Designing a minibinder for a Trm112 family protein

How can a small helical protein cover a greasy patch while also satisfying the charges around it? That is the problem posed by this site on the Trm112 family protein of Sulfuracidifex metallicus, where nonpolar side chains from helices and loops lie among acidic and basic residues and exposed backbone.

Target sequence: MKYRLMDVLACPICKNFPLTMLVFNEKEVERKNADIKKPVCEIFCSFKKDFIRKLDSTPCEECESKEIIEGILICDKCNRWYPIIDEIPRMLPDGLRKKEDDIKFLKAHENEIEDRVKKNGLPFNLSEV

Starting binder, 63 residues: DSRLEEIIRRVKKRFRGRKFSQEFYLELVRIVKKEYGITDPAELTRIVTEFMIAFKRGRFKIV

In silico complex, binder last:
Amino acid sequence: MKYRLMDVLACPICKNFPLTMLVFNEKEVERKNADIKKPVCEIFCSFKKDFIRKLDSTPCEECESKEIIEGILICDKCNRWYPIIDEIPRMLPDGLRKKEDDIKFLKAHENEIEDRVKKNGLPFNLSEV
Amino acid sequence: DSRLEEIIRRVKKRFRGRKFSQEFYLELVRIVKKEYGITDPAELTRIVTEFMIAFKRGRFKIV
């Protein structure tokens, strides 16, 4: 997943934007375009964790050299969370989430995930296991 | 919104059989912004979510 995808992702349930991202695993990649027109993002720079309008400059060359392999997206409004698995954000509604898979994901990363998500996250969390 | 639902149907038809990837997400967003003028992140995410649902139901391809 590229960081710039965060510029277009809102909570699919409550529509809150931007989402909070925690990166668990990322890799360095060769940039496809040596001449990046900055800012690449229009609204929110997830690499700097601030709105584009508030930033003097954006490190888009460094940002575009990275690929997120694993992480978590968090809605600060409703406490829903969405895993990034195999470089793909899994932006699914509650009815298409599988409890067993979600619990396994949270347990695998529980030392990196804040209590708000681990204990009170939706649709599934670790307080009920 | 019937307008957004019609856009989703047209874009699904255009990308039928495509494998789901990050590159596809970026291409989808570019097309939706350029061809349909949709820039609101909530609307863009609804479109992306429809493709994730189609991917999960289509067993590795967009249906």

The starting binder meets the site with its second and third helices. Every structure and effect on binding here is a model's plausible guess, and none has been measured. Each mutant is made from the best design so far and compared with it, and its mutations carry forward only if it ranks better.

What happens when the binder takes Q22→Y and K33→L, both in helix 2?

Prediction: The mutant is far less likely to bind, by the model. Q22 hydrogen-bonds to the target's E67 and to the backbone of its M1 and K2, while K33 forms a salt bridge with target E42 that leucine cannot make. The mutant cannot be placed reliably, so its new contacts are unknown.

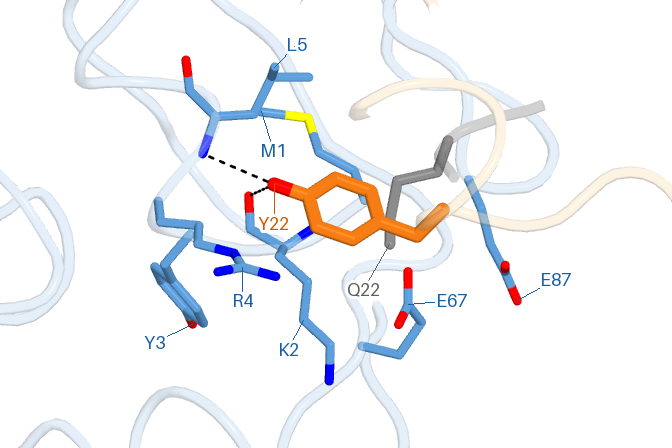
Q22→Y near target M1, K2, E67 and E87, with the old side chain gray, the new one orange and target residues blue. These views use one predicted model apiece and draw its polar contacts as dashes; the text counts only contacts that most of the models share.

How about F20→I, Y25→I, K33→E and T49→K together?

Prediction: Predicted binding is greatly reduced, again with no trustworthy arrangement of the complex. Originally, Y25 rests on target L5 and T49 hydrogen-bonds to the backbone of target M91. Disturbing these contacts may hurt, as may turning the partner of target E42 into an acid.

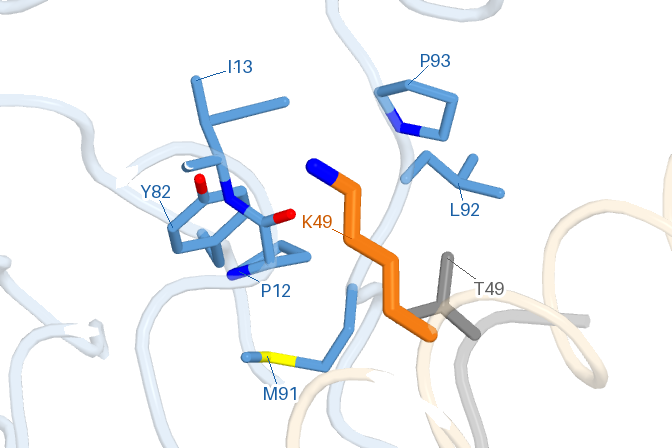
T49→K, overlaid on the earlier design's pose, near target P12, M91, L92 and P93.

Suppose Q22→S in helix 2 is paired with K56→E in helix 3?

Prediction: This is a large predicted gain, and both mutations are kept. Serine retains the hydrogen bond to target E67 and lies against target E87, while glutamate, like the lysine before it, touches target L92. Binder E23 also gains a salt bridge to target K32. A smaller residue at 22 may let helix 2 settle differently, but neither mutation can be credited alone.

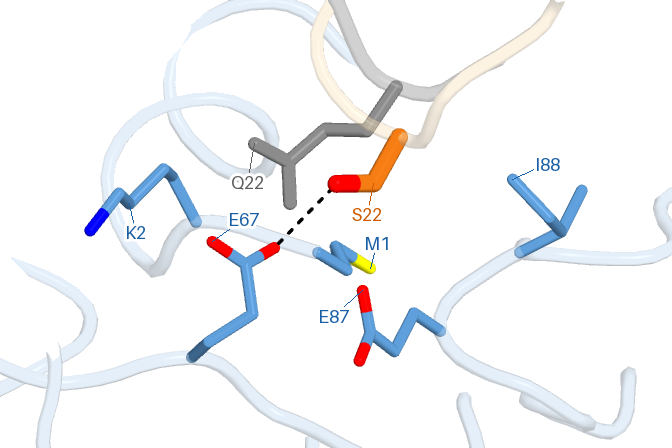
Q22→S among target M1, K2, E67, E87 and I88.

What does L44→P do in helix 3?

Prediction: The calculation strongly disfavors it. Leucine sits against target V8, which proline only grazes, and binder M52 loses contact with target P89 and M91. Proline lacks the amide hydrogen used in helical hydrogen bonds, so it may distort the helix as well as remove nonpolar surface.

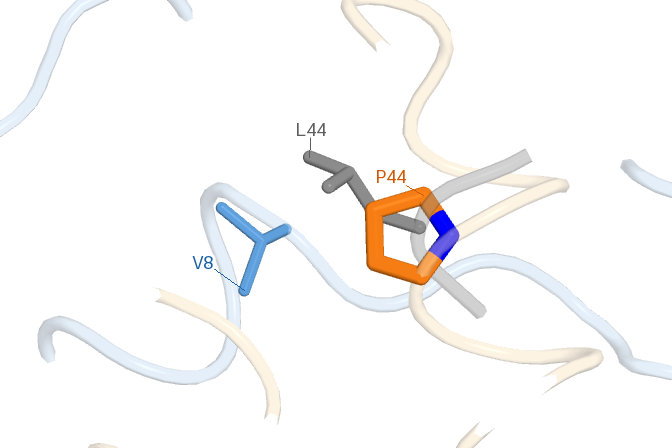
L44→P beside target V8.

And T39→R, in the loop between helices 2 and 3?

Prediction: Predicted binding is improved, and R39 stays. Threonine has no lasting contact with the target, whereas arginine forms a salt bridge with target E42. Its length and positive charge probably let the loop reach this acid.

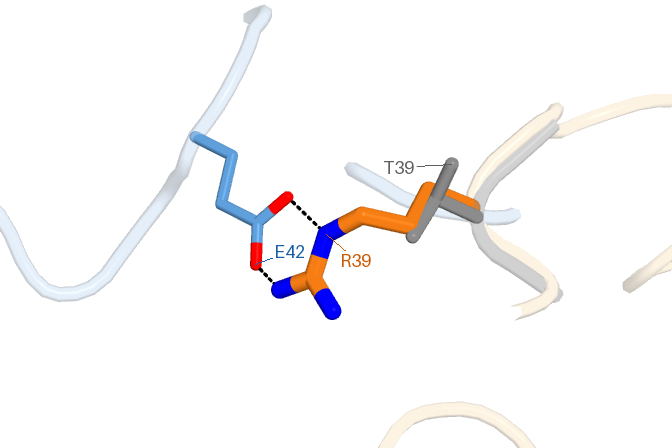
T39→R beside target E42.

What follows from K12→R, S22→D, L26→D and R39→T?

Prediction: The mutant ranks far worse. L26 lies across target K2, R4 and L5, and aspartate trades that packing for a salt bridge to R4. D22 brings negative charge near target E67, and T39 gives up the bridge to target E42. Position 12 stays off the interface. The new charge pairing apparently cannot repay these costs.

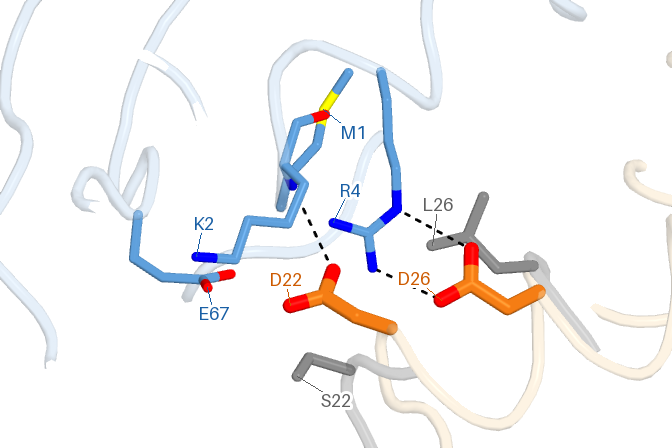
S22→D and L26→D near target M1, K2, R4 and E67, with the old binder overlaid on the new pose.

Where do F20→Y, E23→F, R39→Y and T49→S leave the design?

Prediction: Predicted binding is essentially unchanged. Either ring at 20 meets target I88, and F23 replaces a salt bridge to target K32 with packing against target K2 and K32. Y39 loses target E42, and S49 loses target P12. The added packing may offset those losses.

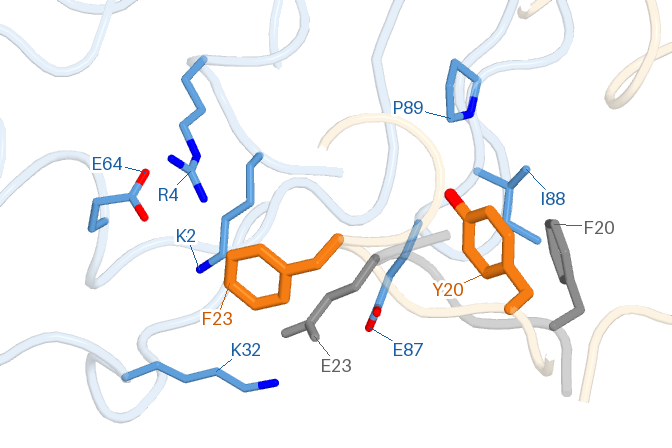
E23→F and F20→Y with target K2, K32 and I88 among the surrounding residues.

What if F20→Y comes with P41→A instead?

Prediction: The mutant ranks about the same. Y20 again touches target I88. At the start of helix 3, proline nestles among target V8, F17 and I43, while alanine reaches only F17, so some of that packing seems dispensable.

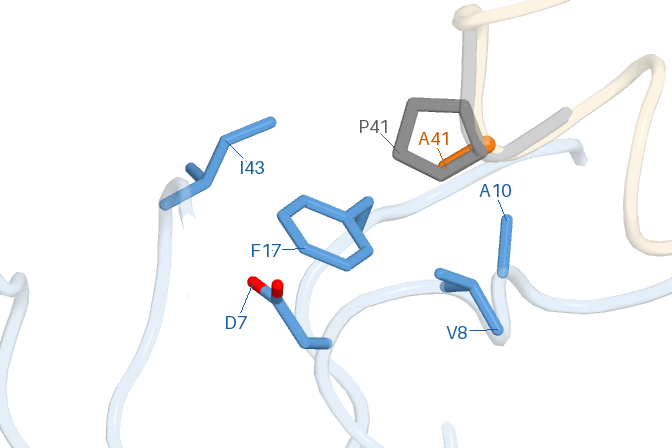
P41→A near target V8, F17 and I43.

How does the model judge S22→E, E23→W, Y25→V and T49→F?

Prediction: It finds this mutant far less likely to bind. W23 lies on target K2 and K32, V25 still meets target L5, and F49 extends from target P12 onto M91, L92 and P93. However, E22 replaces a hydrogen bond to target E87 with a like charge beside it. That repulsion, or the missing ring at 25, may outweigh the broader contact.

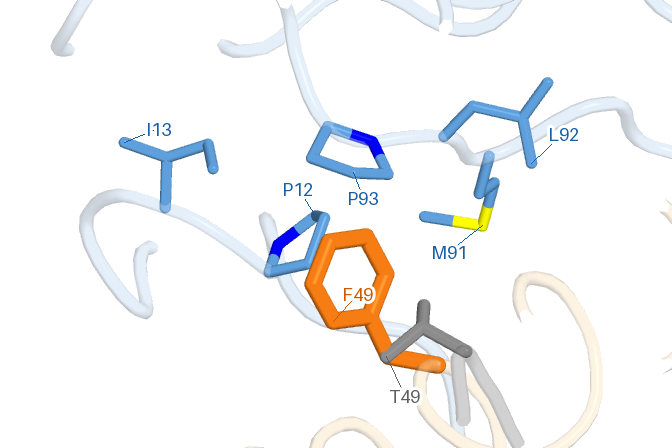
T49→F near target P12, M91, L92 and P93.

What comes of F20→D, L26→W, R39→E and V48→E?

Prediction: The result is a large predicted loss. D20 lets go of target I88, and W26 keeps target R4 but not K2 or L5. E39 faces its former partner, target E42, with the same charge, and E48 brushes the target's nonpolar V8 and L9. Acids plausibly suit none of these surroundings.

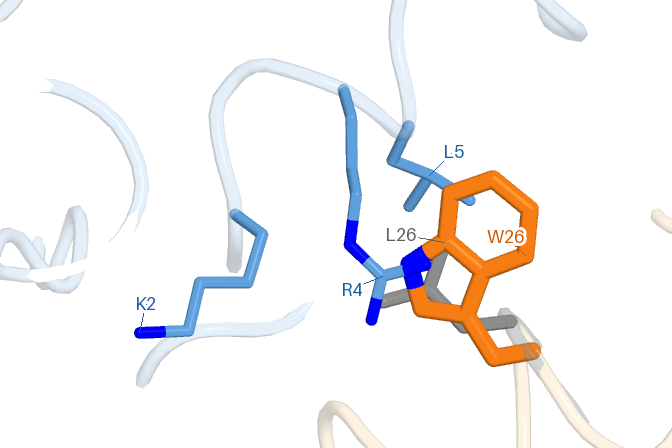
L26→W beside target K2, R4 and L5.

Now what of Y25→W, L28→I, V29→A and V48→G?

Prediction: The calculation favors this mutant, which becomes the best design so far. Where tyrosine meets target L5, tryptophan also reaches target L9, P89 and M91. A29 still touches target V8, while I28 and G48 have no stable target contact. The larger ring probably fills the nonpolar patch more fully, perhaps with room made by the smaller residues at 29 and 48.

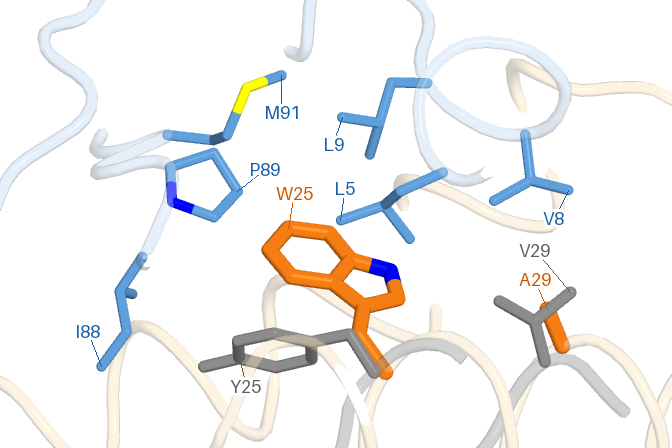
Y25→W and V29→A with target L5, V8, L9, P89 and M91.

How does helix 3 respond to P41→Y, A42→V, T45→V and T49→S?

Prediction: The mutant ranks far worse, and the model finds no dependable placement for it. The hydroxyl of T45 is suited to its hydrogen bonds with the backbone of target V8 and A10, and valine has a similar shape but no hydroxyl. Tyrosine might also crowd the spot where P41 meets target V8, F17 and I43.

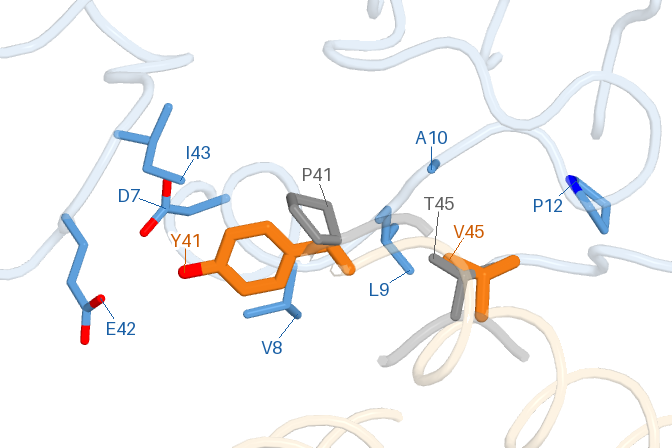
P41→Y and T45→V near target V8, A10, P12 and I43.

What is the effect of E5→R and K12→R in helix 1, K19→P in the following loop, and R46→H in helix 3?

Prediction: The mutant is more likely to bind, by the model, and all four mutations carry forward. None of these positions steadily touches the target before or after. Elsewhere, binder M52 gains contact with target M91, and binder E56 with target R90, but the contacts do not explain how the mutations help.

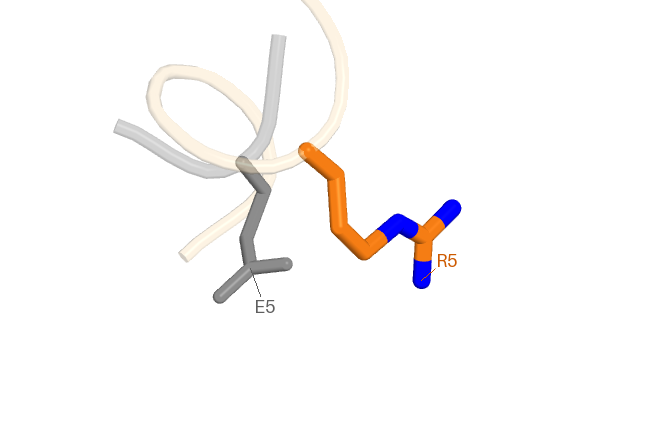
E5→R, with no target residue close enough to be drawn.

Suppose the mutations are W25→F and R39→I?

Prediction: Predicted binding is sharply reduced. Phenylalanine holds target L5 but loses L9, P89 and M91, and isoleucine cannot pair with target E42. Both the smaller ring and the missing charge may contribute.

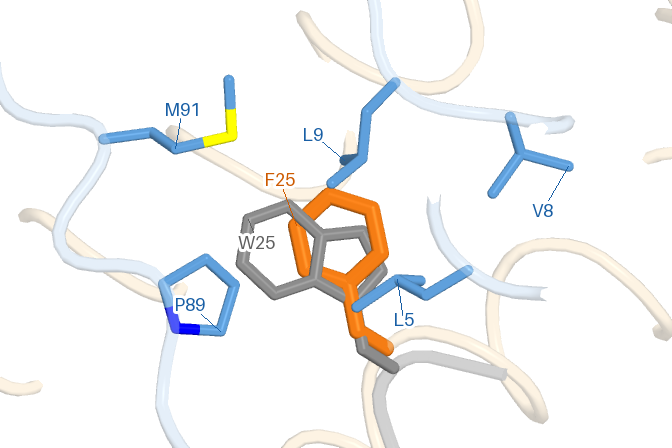
W25→F near target L5, L9, P89 and M91.

How do S22→Y, L26→Y, R39→N and A42→H fare?

Prediction: They are strongly disfavored by the calculation. Y22 exchanges a hydrogen bond to the backbone of target E87 for one to target E67, and H42 adds one to the backbone of target P12. Meanwhile Y26 loses target K2, and N39 loses target E42. New hydrogen bonds are evidently no guarantee, and no single cause can be isolated.

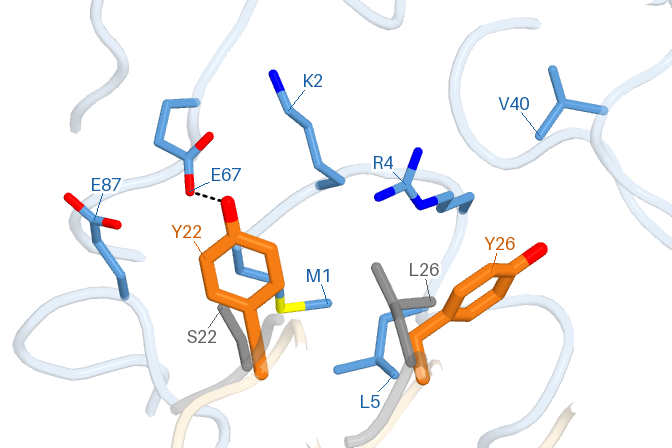
S22→Y and L26→Y among target M1, K2, R4, L5, E67 and E87.

What about S22→K with R59→Q?

Prediction: The calculation has no clear preference. Lysine gives up serine's hydrogen bond to the backbone of target E87 but forms a salt bridge with target D86, possibly an even trade in this acidic neighborhood. Position 59 stays out of contact.

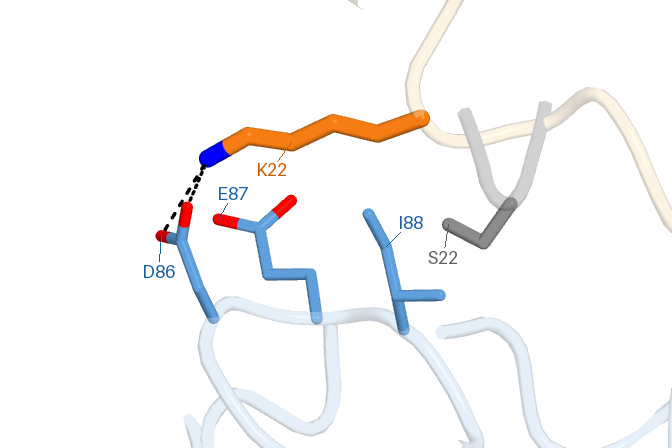
S22→K near target D86, E87 and I88, with the old binder overlaid on the new pose.

What does T49→I do on its own?

Prediction: Predicted binding stays about level. Threonine now only skims target M91, and isoleucine skims target P12 and M91, so the hydroxyl appears to matter little in this design.

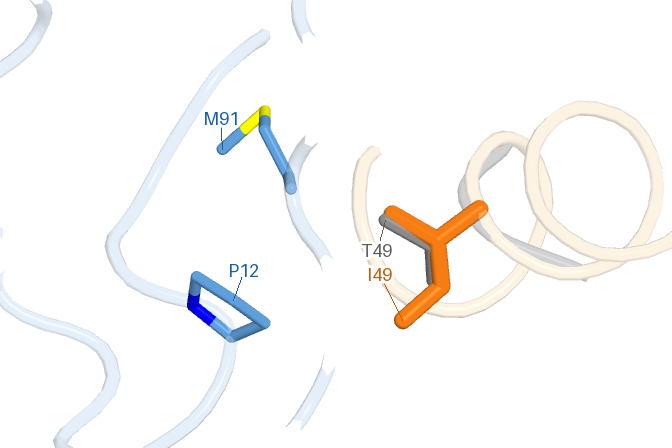
T49→I beside target P12 and M91.

Where do A29→V, R39→N, H46→R and E56→K lead?

Prediction: They bring a large predicted loss. K56 loses glutamate's salt bridge to target R90 and its contact with target L92, N39 drops the bridge to target E42, and R46 sits near the positive K15 of the target. Since V29 still meets target V8, poorer charge matching is the likelier explanation.

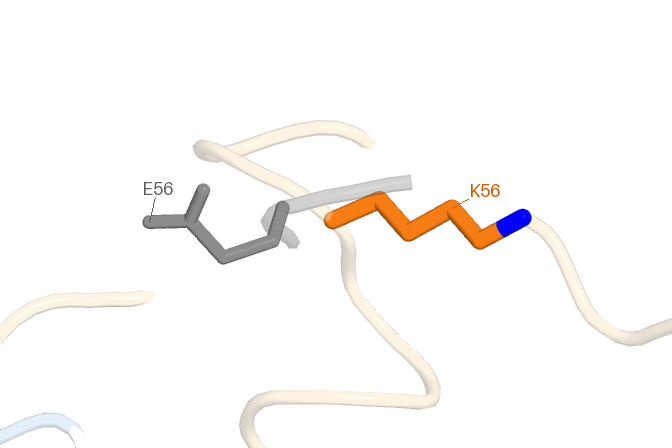
E56→K, with the old binder overlaid on the new pose and no target residue close enough to be drawn.

What happens with E23→L, P41→R, R57→Y and R59→E?

Prediction: This mutant ranks far worse. R41 gains a salt bridge to target D7 but loses target I43. L23 touches target K2 in place of pairing with target K32, Y57 leaves target L96, and position 59 remains free. Earlier mutants lose the K32 bridge or the I43 contact without a net penalty, so the contacts explain this only partly.

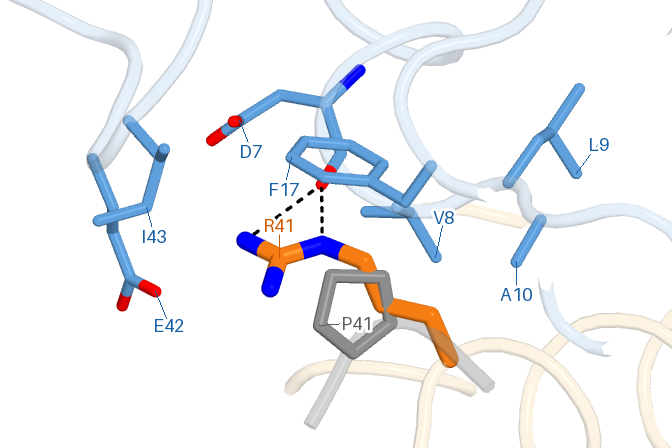
P41→R near target D7, V8, F17 and I43.

The best design overall carries E5→R, K12→R, K19→P, Q22→S, Y25→W, L28→I, V29→A, T39→R, R46→H, V48→G and K56→E. By the model, it is far more likely to bind than the starting binder, and its interface is predicted with confidence.

Final sequence: DSRLREIIRRVRKRFRGRPFSSEFWLEIARIVKKEYGIRDPAELTHIGTEFMIAFERGRFKIV

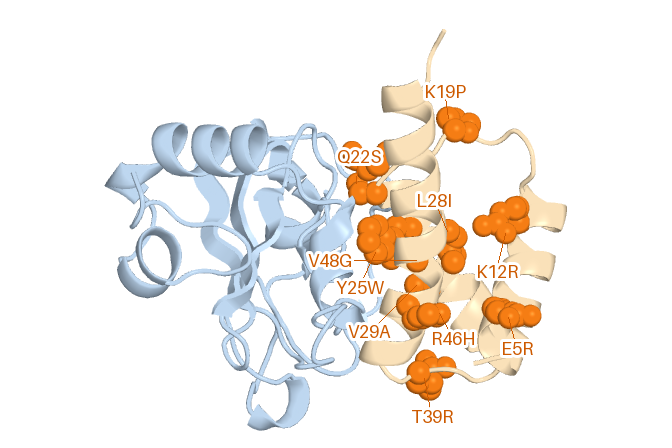
The whole final complex, with the target pale blue, the binder pale orange and side chains that differ from the start as orange spheres.

So what does this target want from a binder? The predictions favor a nonpolar center, with binder W25 spanning target L5, L9, P89 and M91, and binder L26 and L44 against the target's L5 and V8 respectively. Binder F20, M52, I53 and F55 cover the target's stretch from I88 to L96, and binder T45 supplies hydrogen bonds to its backbone near V8. Around this center, they favor complementary charges: binder K33 and R39 at target E42, and binder E56 at target R90. Serine or lysine suits binder position 22, proline or alanine suits 41, and position 49 accepts threonine or isoleucine.

The predictions disfavor proline at binder position 44. On the less direct evidence of combined mutations, they also disfavor acids at 22, 26 or 39, tyrosine at 22, a smaller side chain at 25, bulky residues at 41, loss of the hydroxyl at 45 and lysine at 56.